# Designing a nanobody against a superoxide dismutase family protein

The target, a superoxide dismutase family protein from an Oscillospiraceae bacterium: MFVNMTKYAFMEQERAVLYADMNSTDGSGGINGGVFVFNLPEGLYFALELSGLPENSVLPFHVHEGTFCKKAGEKALILPDVSSDSRGNASMQFFIDNAPLWEISGKVIMLHESADGKEPEIACGVLTRIL

The starting nanobody (residues are numbered sequentially along each chain): QVQLQESGGGLVQAGGSLRLSCAASGRHLFIFLTGWYRQAPGKERELVATIDMFDDTYYADSVRGRFTIARDNAKNTVYLQMNSLNPEDTAVYYCNAEALSFRSGRREDYWGQGTQVTVSS

Here is the predicted structure of the unmutated complex.
Amino acid sequence: MFVNMTKYAFMEQERAVLYADMNSTDGSGGINGGVFVFNLPEGLYFALELSGLPENSVLPFHVHEGTFCKKAGEKALILPDVSSDSRGNASMQFFIDNAPLWEISGKVIMLHESADGKEPEIACGVLTRIL
Amino acid sequence: QVQLQESGGGLVQAGGSLRLSCAASGRHLFIFLTGWYRQAPGKERELVATIDMFDDTYYADSVRGRFTIARDNAKNTVYLQMNSLNPEDTAVYYCNAEALSFRSGRREDYWGQGTQVTVSS
């Protein structure tokens, strides 16, 4: 692309973006979508779109220690719950100001169900820098 | 993919005003930057104004103070209010959107068909 890119300085290396390709933890391909994290001076802005979720559900959402979905560690950051609609879709945007980007970059981001006091993992991705 | 629908162009007398609209829609895309470019006959396409998803704006020096860009999230529409128009503003105005795909994480670039603005003296 041969465009004058000076207008995009706010979207380049000084405002890094992470992306997580979210997939079912069971290999089924039933859950998929993406999460973007924008690094802003005031904090982190999240935007996500997910499909194939349990319908009409409120789902715990966390960053975990670790760099691989199969070897996720302890919770590193608790995020707002993801709410799914009657078709099993979620589209959400939210802002947090209690963690810098470097504390989550390269780490696992995990969606859970809430069942009987447990939080079984249902979808996962790795937050990878794309910009 | 993304559908960018421009409207609001036309013929206006010098000193007049015009408002361009760009309605954007698309599945599985996060649109993070929208803007307007213009191209007069025999000239290269030039950036006019942009607005990002955080309401940060940019204006070319030639339009600063006369043009205002704004976003209406309820209508998924970006507007370019053009005041104090002069004949040098005559051009085809193009809406541009930059998006990130939730499905692939890739950056994608989309353009409208263009709308003619003609400023008569």

All structures and outcomes here are computational predictions about the binding interface, not measurements.

## Candidate 1

The binder receives arginine in place of Leu33 (CDR1) and leucine in place of Phe102 (CDR3). Leu33 grazes target Lys7 and Phe10. Phe102 lies against target Gly34, Phe36, Ala47, Leu48 and Glu49, with backbone hydrogen bonds to Tyr19 and Gly34.

The predicted effect is a large impairment, and no reliable pose emerges. Leucine may fill the aromatic ring's site poorly, though the added charge could also contribute.

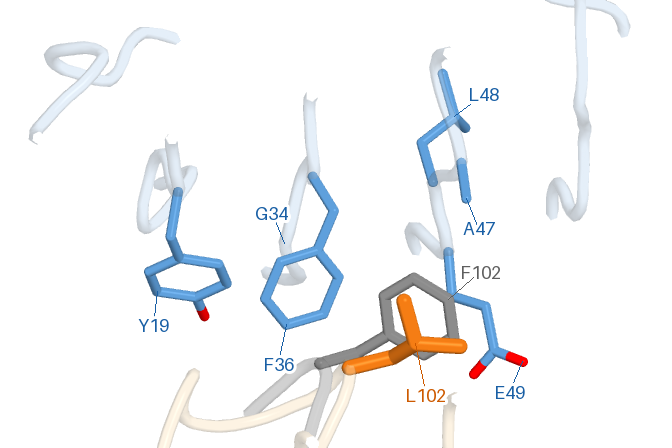
Leucine in place of Phe102 near target Tyr19, Gly34 and Phe36, with the old side chain gray, the new one orange and target residues blue. Here and below, any dashes link polar atoms that lie close in one sampled model; the discussion ignores those that don't recur across predictions.

## Candidate 2

Next come lysine in place of Met53, a CDR2 residue without steady target contact, and isoleucine in place of the closely nestled Phe102.

The pair seems strongly unfavorable to predicted binding, and the complex cannot be placed confidently. Isoleucine is hydrophobic but branched, so shape may matter at 102.

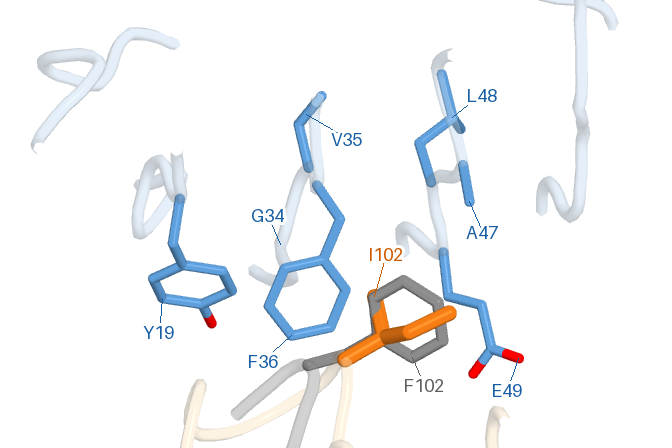
Isoleucine in place of Phe102, with target Gly34, Phe36 and Ala47.

## Candidate 3

We put arginine in place of Thr50 (CDR2), which has no steady contact, and threonine in place of Ser104 (CDR3), which brushes target Tyr19.

Introducing these raises predicted affinity, and this design becomes the incumbent, our best so far. Arg50 rests against target Tyr8, while Thr104 still only brushes Tyr19. Binder Met53 gains target Tyr45, and binder Phe32 loses target Met11. The added packing may help, but neither mutation can be credited alone.

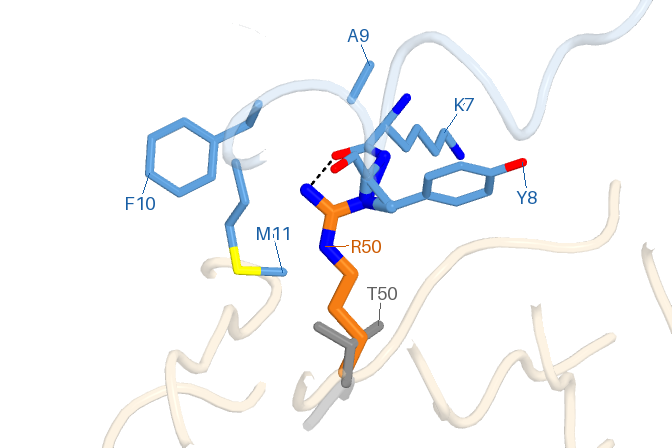
Arginine in place of Thr50, with target Lys7, Tyr8 and Phe10.

## Candidate 4

This candidate has isoleucine in place of Phe32, now without a steady partner in CDR1, and threonine in place of Arg50, which contacts target Tyr8.

The binder is expected to hold about as tightly as the incumbent, which stays. Ile32 reaches target Phe38, and Thr50 gives up Tyr8. The changes may offset each other, or both may matter little.

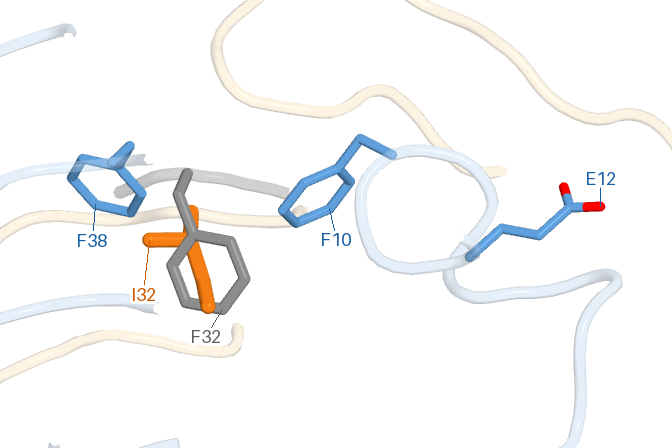
Isoleucine in place of Phe32, with target Phe10, Glu12 and Phe38.

## Candidate 5

We try asparagine in place of His28 (CDR1), which touches and hydrogen-bonds to target Glu49, and tryptophan in place of Glu98 (CDR3), currently without steady contact.

The pair is predicted to weaken binding. The pose shifts, Trp98 meets target Met5, and Asn28 hardly reaches Glu49. The new hydrophobic contact perhaps fails to repay the lost hydrogen bond.

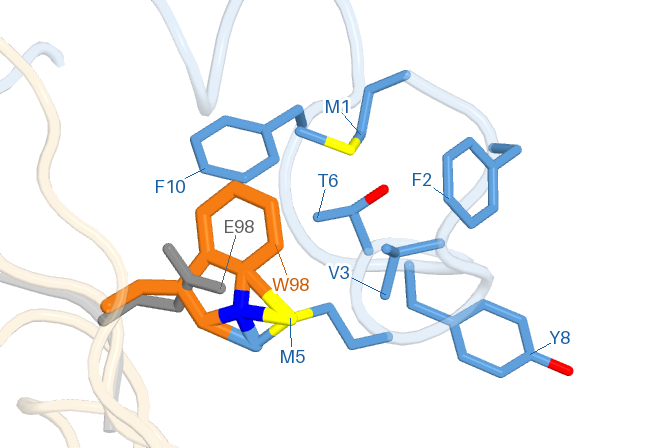
Tryptophan in place of Glu98, with target Met5, Tyr8 and Phe10.

## Candidate 6

CDR3 takes asparagine in place of both Ser101 and Gly105. Each lightly touches target Tyr19 and Phe36, and Gly105 also grazes Ile130.

A severe impairment is the predicted result, with no dependable pose. Such light contacts explain little, but these small residues may permit a loop shape that asparagine disturbs.

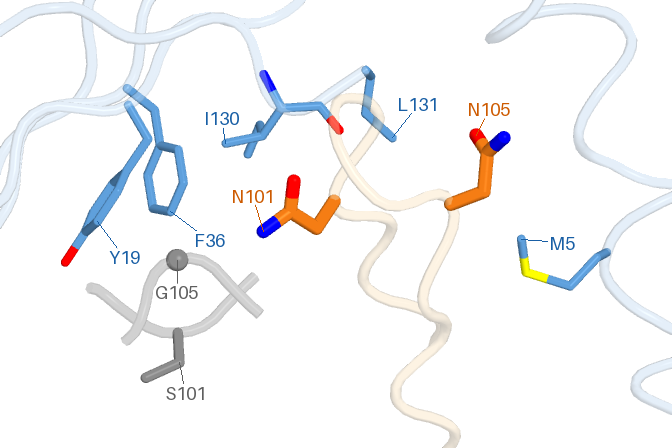
Asparagine in place of Ser101 and Gly105, laid onto the incumbent's pose near target Tyr19, Phe36 and Ile130.

## Candidate 7

Here we put arginine in place of both Phe54 and Phe102. Phe54, in CDR2, lies against target Phe38, Leu40 and Tyr45, while Phe102 occupies its site beside Gly34 and Phe36.

In the model, this appears highly unfavorable to binding, and no convincing complex forms. Both sites are largely nonpolar and probably compensate poorly for stripping water from a charge.

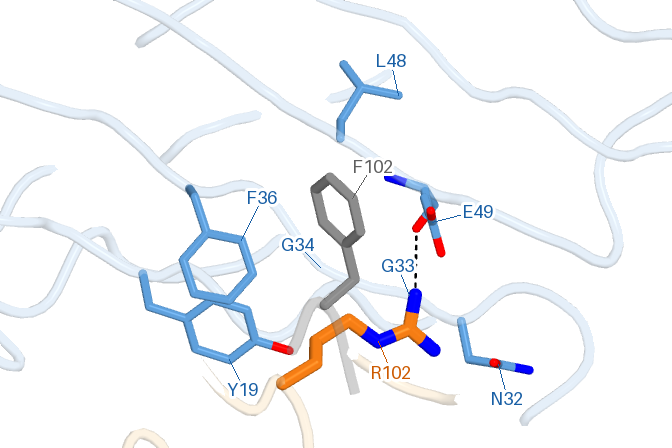
Arginine in place of Phe102, with target Gly34, Phe36 and Glu49.

## Candidate 8

The mutations are alanine in place of Leu33, now without steady contact, and aspartate in place of Leu100, which sits against target Phe36 and Phe38 from CDR3.

Introducing them sharply lowers predicted affinity and leaves the pose unresolved. A carboxylate is a poor partner for phenyl rings, although shrinking Leu33 could also unsettle the binder.

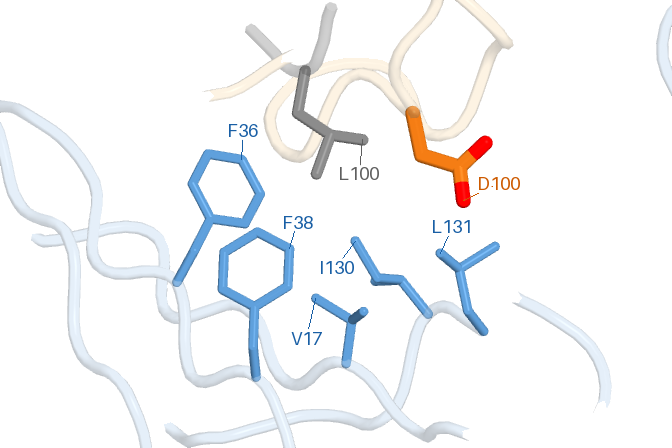
Aspartate in place of Leu100, laid onto the incumbent's pose near target Val17, Phe36 and Phe38.

## Candidate 9

We put tyrosine in place of both Phe54 and Leu100. Both original residues touch target Phe38, with Phe54 also covering Leu40 and Tyr45, and Leu100 covering Phe36.

This binder should, by prediction, bind about as tightly as the incumbent, which is retained. In a shifted pose, Tyr100 keeps Phe36 and Phe38 and adds target Val17. Tyr54 has no steady contact, and binder Asp56 loses its salt bridge to target Arg15. Broader packing at 100 may balance those losses.

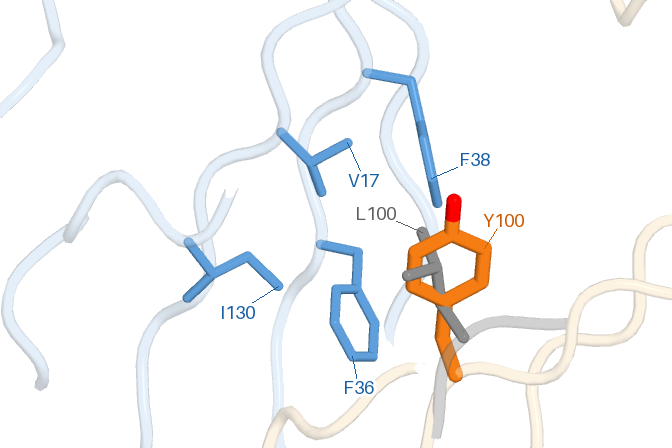
Tyrosine in place of Leu100, with target Val17, Phe36 and Phe38.

## Candidate 10

Now we test serine in place of Met53, which contacts target Tyr45, and lysine in place of Phe102, the ring beside target Gly34 and Phe36.

These mutations are predicted to weaken binding greatly, and no trustworthy pose results. Both remove hydrophobic surface, and nearby target Glu49 apparently does not make lysine an adequate substitute.

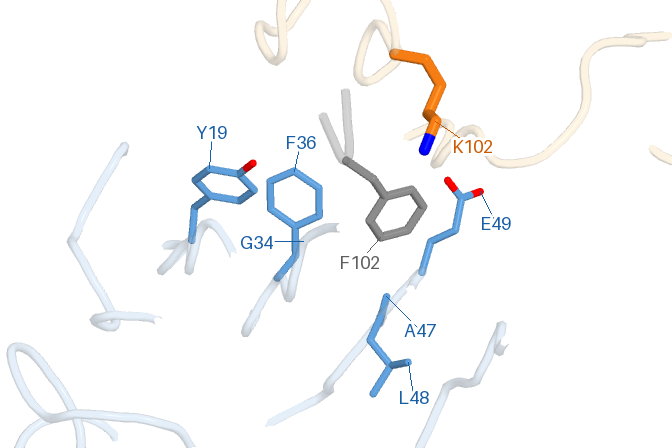
Lysine in place of Phe102, laid onto the incumbent's pose near target Gly34, Phe36 and Glu49.

## Candidate 11

This design carries asparagine in place of Phe102 and serine in place of Gly105. Both original residues touch target Tyr19 and Phe36, Gly105 only faintly.

The prediction is a major impairment, with the binder's placement uncertain. A small polar amide probably cannot reproduce the ring's packing, and serine's share is unknown.

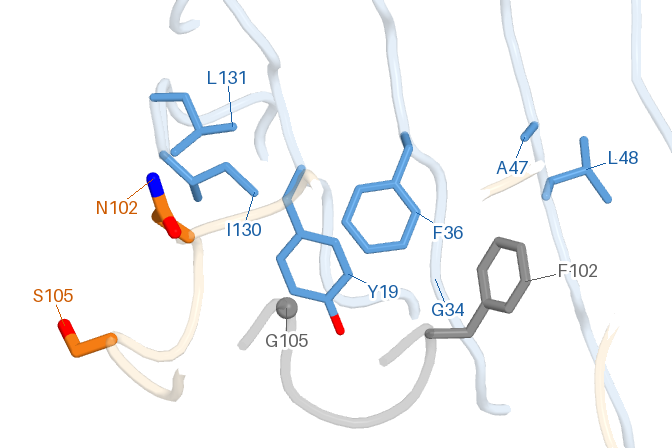
Asparagine in place of Phe102 and serine in place of Gly105, laid onto the incumbent's pose near target Tyr19, Phe36 and Ile130.

## Candidate 12

We introduce glutamine in place of Phe30, a CDR1 residue against target Phe38 and Ala47, and leucine in place of Thr104, which skims target Tyr19.

The combination looks very unfavorable to modelled binding and yields no credible pose. Glutamine may be too polar for this patch, or leucine may disturb CDR3.

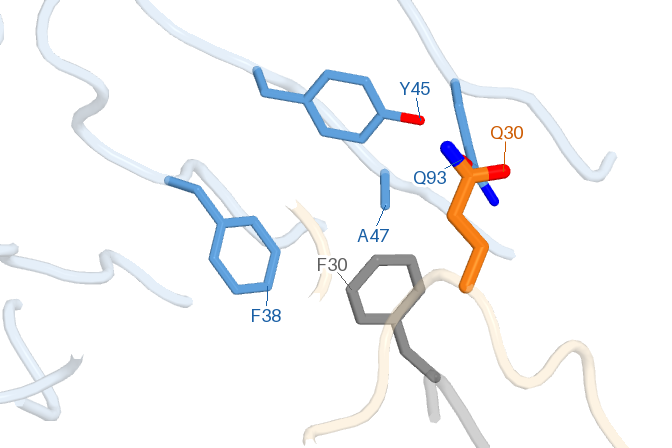
Glutamine in place of Phe30, laid onto the incumbent's pose near target Phe38, Tyr45 and Ala47.

## Candidate 13

Next are threonine in place of Phe54, which covers target Phe38, Leu40 and Tyr45, and tyrosine in place of Gly105, which grazes Tyr19, Phe36 and Ile130.

Introducing these lowers computed affinity. Tyr105 now presses against its neighbors, but Thr54 keeps only Tyr45. As the pose shifts, binder Phe32 and Met53 gain target Phe38 and Phe10 respectively, and Asp56 loses target Arg15. The gains apparently fall short of the losses.

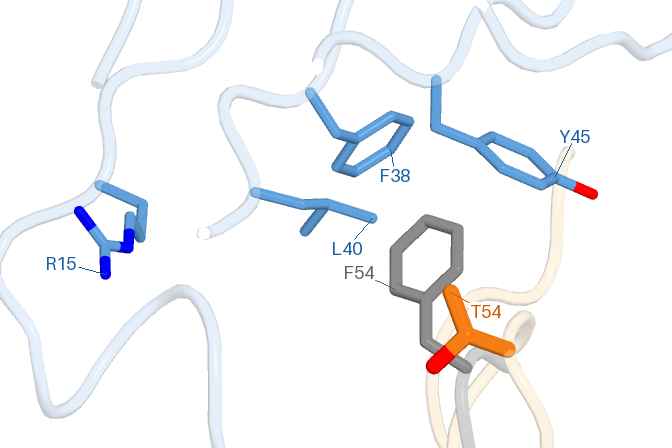
Threonine in place of Phe54, with target Phe38, Leu40 and Tyr45.

## Candidate 14

The binder takes lysine in place of Glu98, which lacks a steady partner, and valine in place of Phe102, which spans target Gly34, Phe36, Ala47, Leu48 and Glu49.

It is expected to bind far less tightly. Val102 keeps the backbone bond to target Tyr19 and touches Gly33, Gly34 and Glu49, but loses Phe36, Ala47, Leu48 and the backbone bond to Gly34. Lys98 only skims target Glu12. In the shifted pose, binder Phe30 gains Phe36, and His28 no longer lies against Glu49. Valine is probably too short for this site.

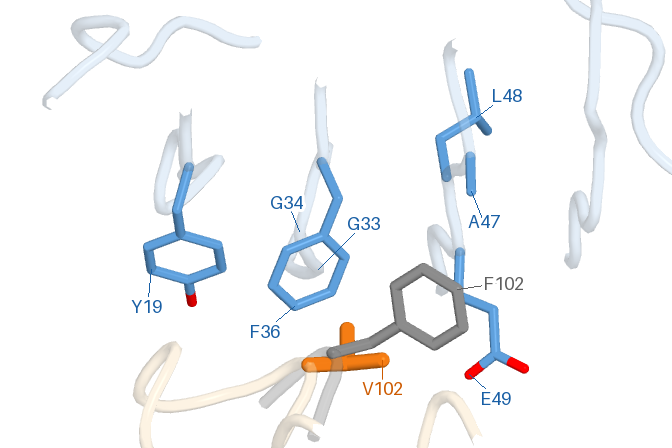
Valine in place of Phe102, with target Tyr19, Gly33, Gly34 and Glu49.

## Candidate 15

We combine leucine in place of Phe30, which touches target Phe38 and Ala47, with threonine in place of Arg50, which touches target Tyr8.

The pair is predicted to strengthen binding and becomes the incumbent. Leu30 keeps both partners and adds target Phe36, while Thr50 has no steady contact. Leucine may fit this nonpolar patch better, and Arg50 is evidently dispensable.

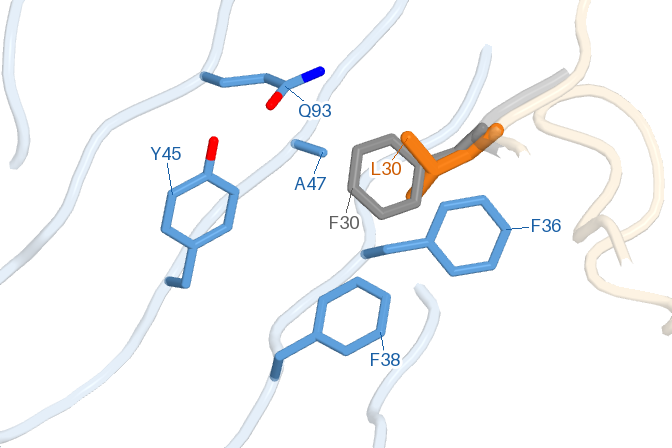
Leucine in place of Phe30, with target Phe36, Phe38 and Ala47.

## Candidate 16

Here we have aspartate in place of Met53, now against target Phe38 and Tyr45, and methionine in place of Leu100, against Phe36 and Phe38.

A large impairment is predicted. The pose moves, Asp53 has no steady contact, and Met100 keeps only Phe36. Binder Phe54 loses target Phe38 and Leu40, and Asp56 loses target Arg15. Retreat from the hydrophobic surface around Phe38 is a plausible cause.

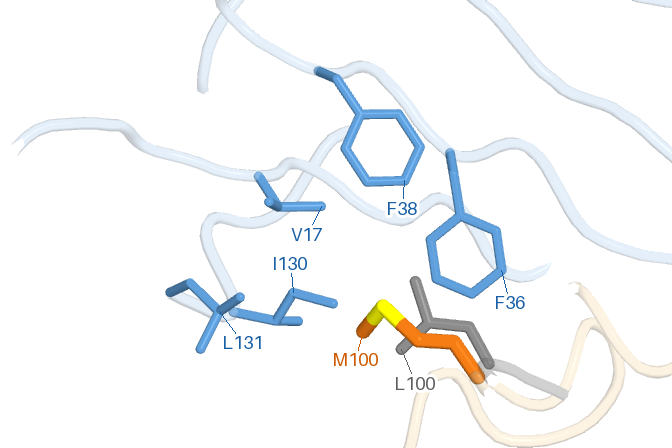
Methionine in place of Leu100, with target Val17, Phe36 and Phe38.

## Candidate 17

We test arginine in place of Leu29, a CDR1 residue without steady contact, and asparagine in place of Asp56, which forms a salt bridge from CDR2 to target Arg15.

These seem favorable to predicted binding, and both enter the incumbent. Neither new residue touches the target steadily, so contacts do not explain the gain. The salt bridge appears unnecessary.

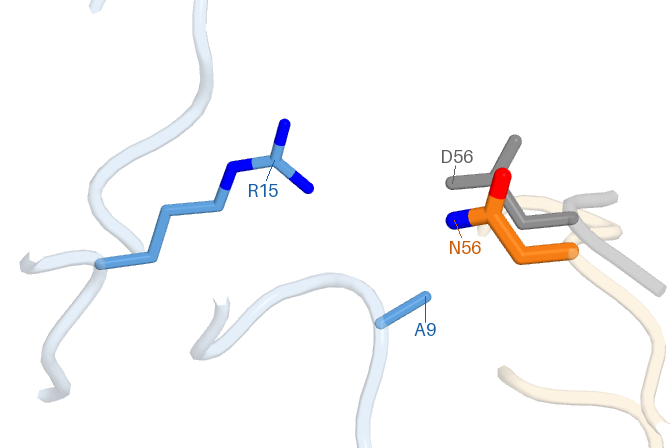
Asparagine in place of Asp56, with target Ala9 and Arg15.

## Candidate 18

The mutations are tyrosine in place of Phe54, now touching target Phe10, Phe38, Leu40 and Tyr45, and valine in place of Leu100, touching Phe36 and Phe38.

Introducing them greatly lowers predicted affinity. Tyr54 keeps only Leu40 and Tyr45, and Val100 only Phe36. Binder Leu30 also loses target Ala47, and Phe102 no longer rests on Gly34. Tyr54 was tolerated alongside Tyr100 in an earlier incumbent, so short valine may be unable to offer the same compensation.

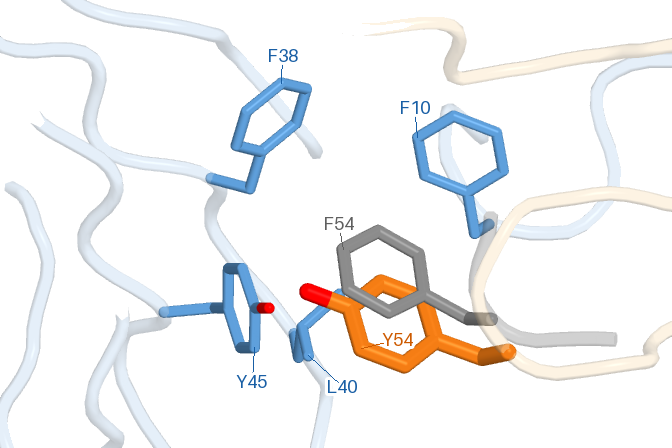
Tyrosine in place of Phe54, with target Phe10, Phe38, Leu40 and Tyr45.

## What the target wants

The best design is candidate 17: QVQLQESGGGLVQAGGSLRLSCAASGRHRLIFLTGWYRQAPGKERELVATIDMFDNTYYADSVRGRFTIARDNAKNTVYLQMNSLNPEDTAVYYCNAEALSFRTGRREDYWGQGTQVTVSS

It differs from the start at Arg29, Leu30, Asn56 and Thr104, and is predicted to bind far better, with a confidently modelled interface.

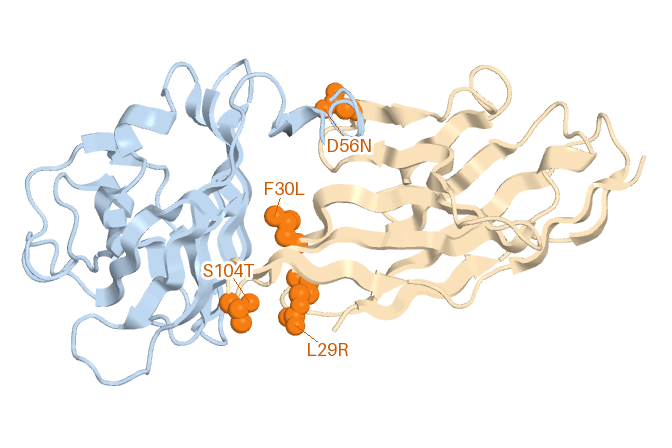
The final complex, with the target pale blue, the binder pale orange and side chains that differ from the start as orange spheres.

The predictions favor hydrophobic coverage of the target's strands around Phe36, Phe38, Tyr45 and Ala47, supplied by binder Leu30, Met53, Phe54, Leu100 and Phe102. They favor phenylalanine at 102, where every replacement accompanies a large loss, though always with a second mutation. Leucine suits 30, methionine 53 and phenylalanine 54, while 100 appears to need leucine or an aromatic ring.

Around this core, the final model has binder His28 hydrogen-bonded to target Glu49, and backbone bonds from Phe102 and Arg103 to target Tyr19. The target's Lys7 and Tyr8 loop meets binder Phe32, Leu33, Tyr37, Thr50, Tyr58 and Glu98, with Glu98 forming a salt bridge to Lys7.

The predictions argue against charged, strongly polar or much shorter side chains in the hydrophobic core and, more tentatively, against enlarging Ser101 or Gly105. They do not require a salt bridge to target Arg15.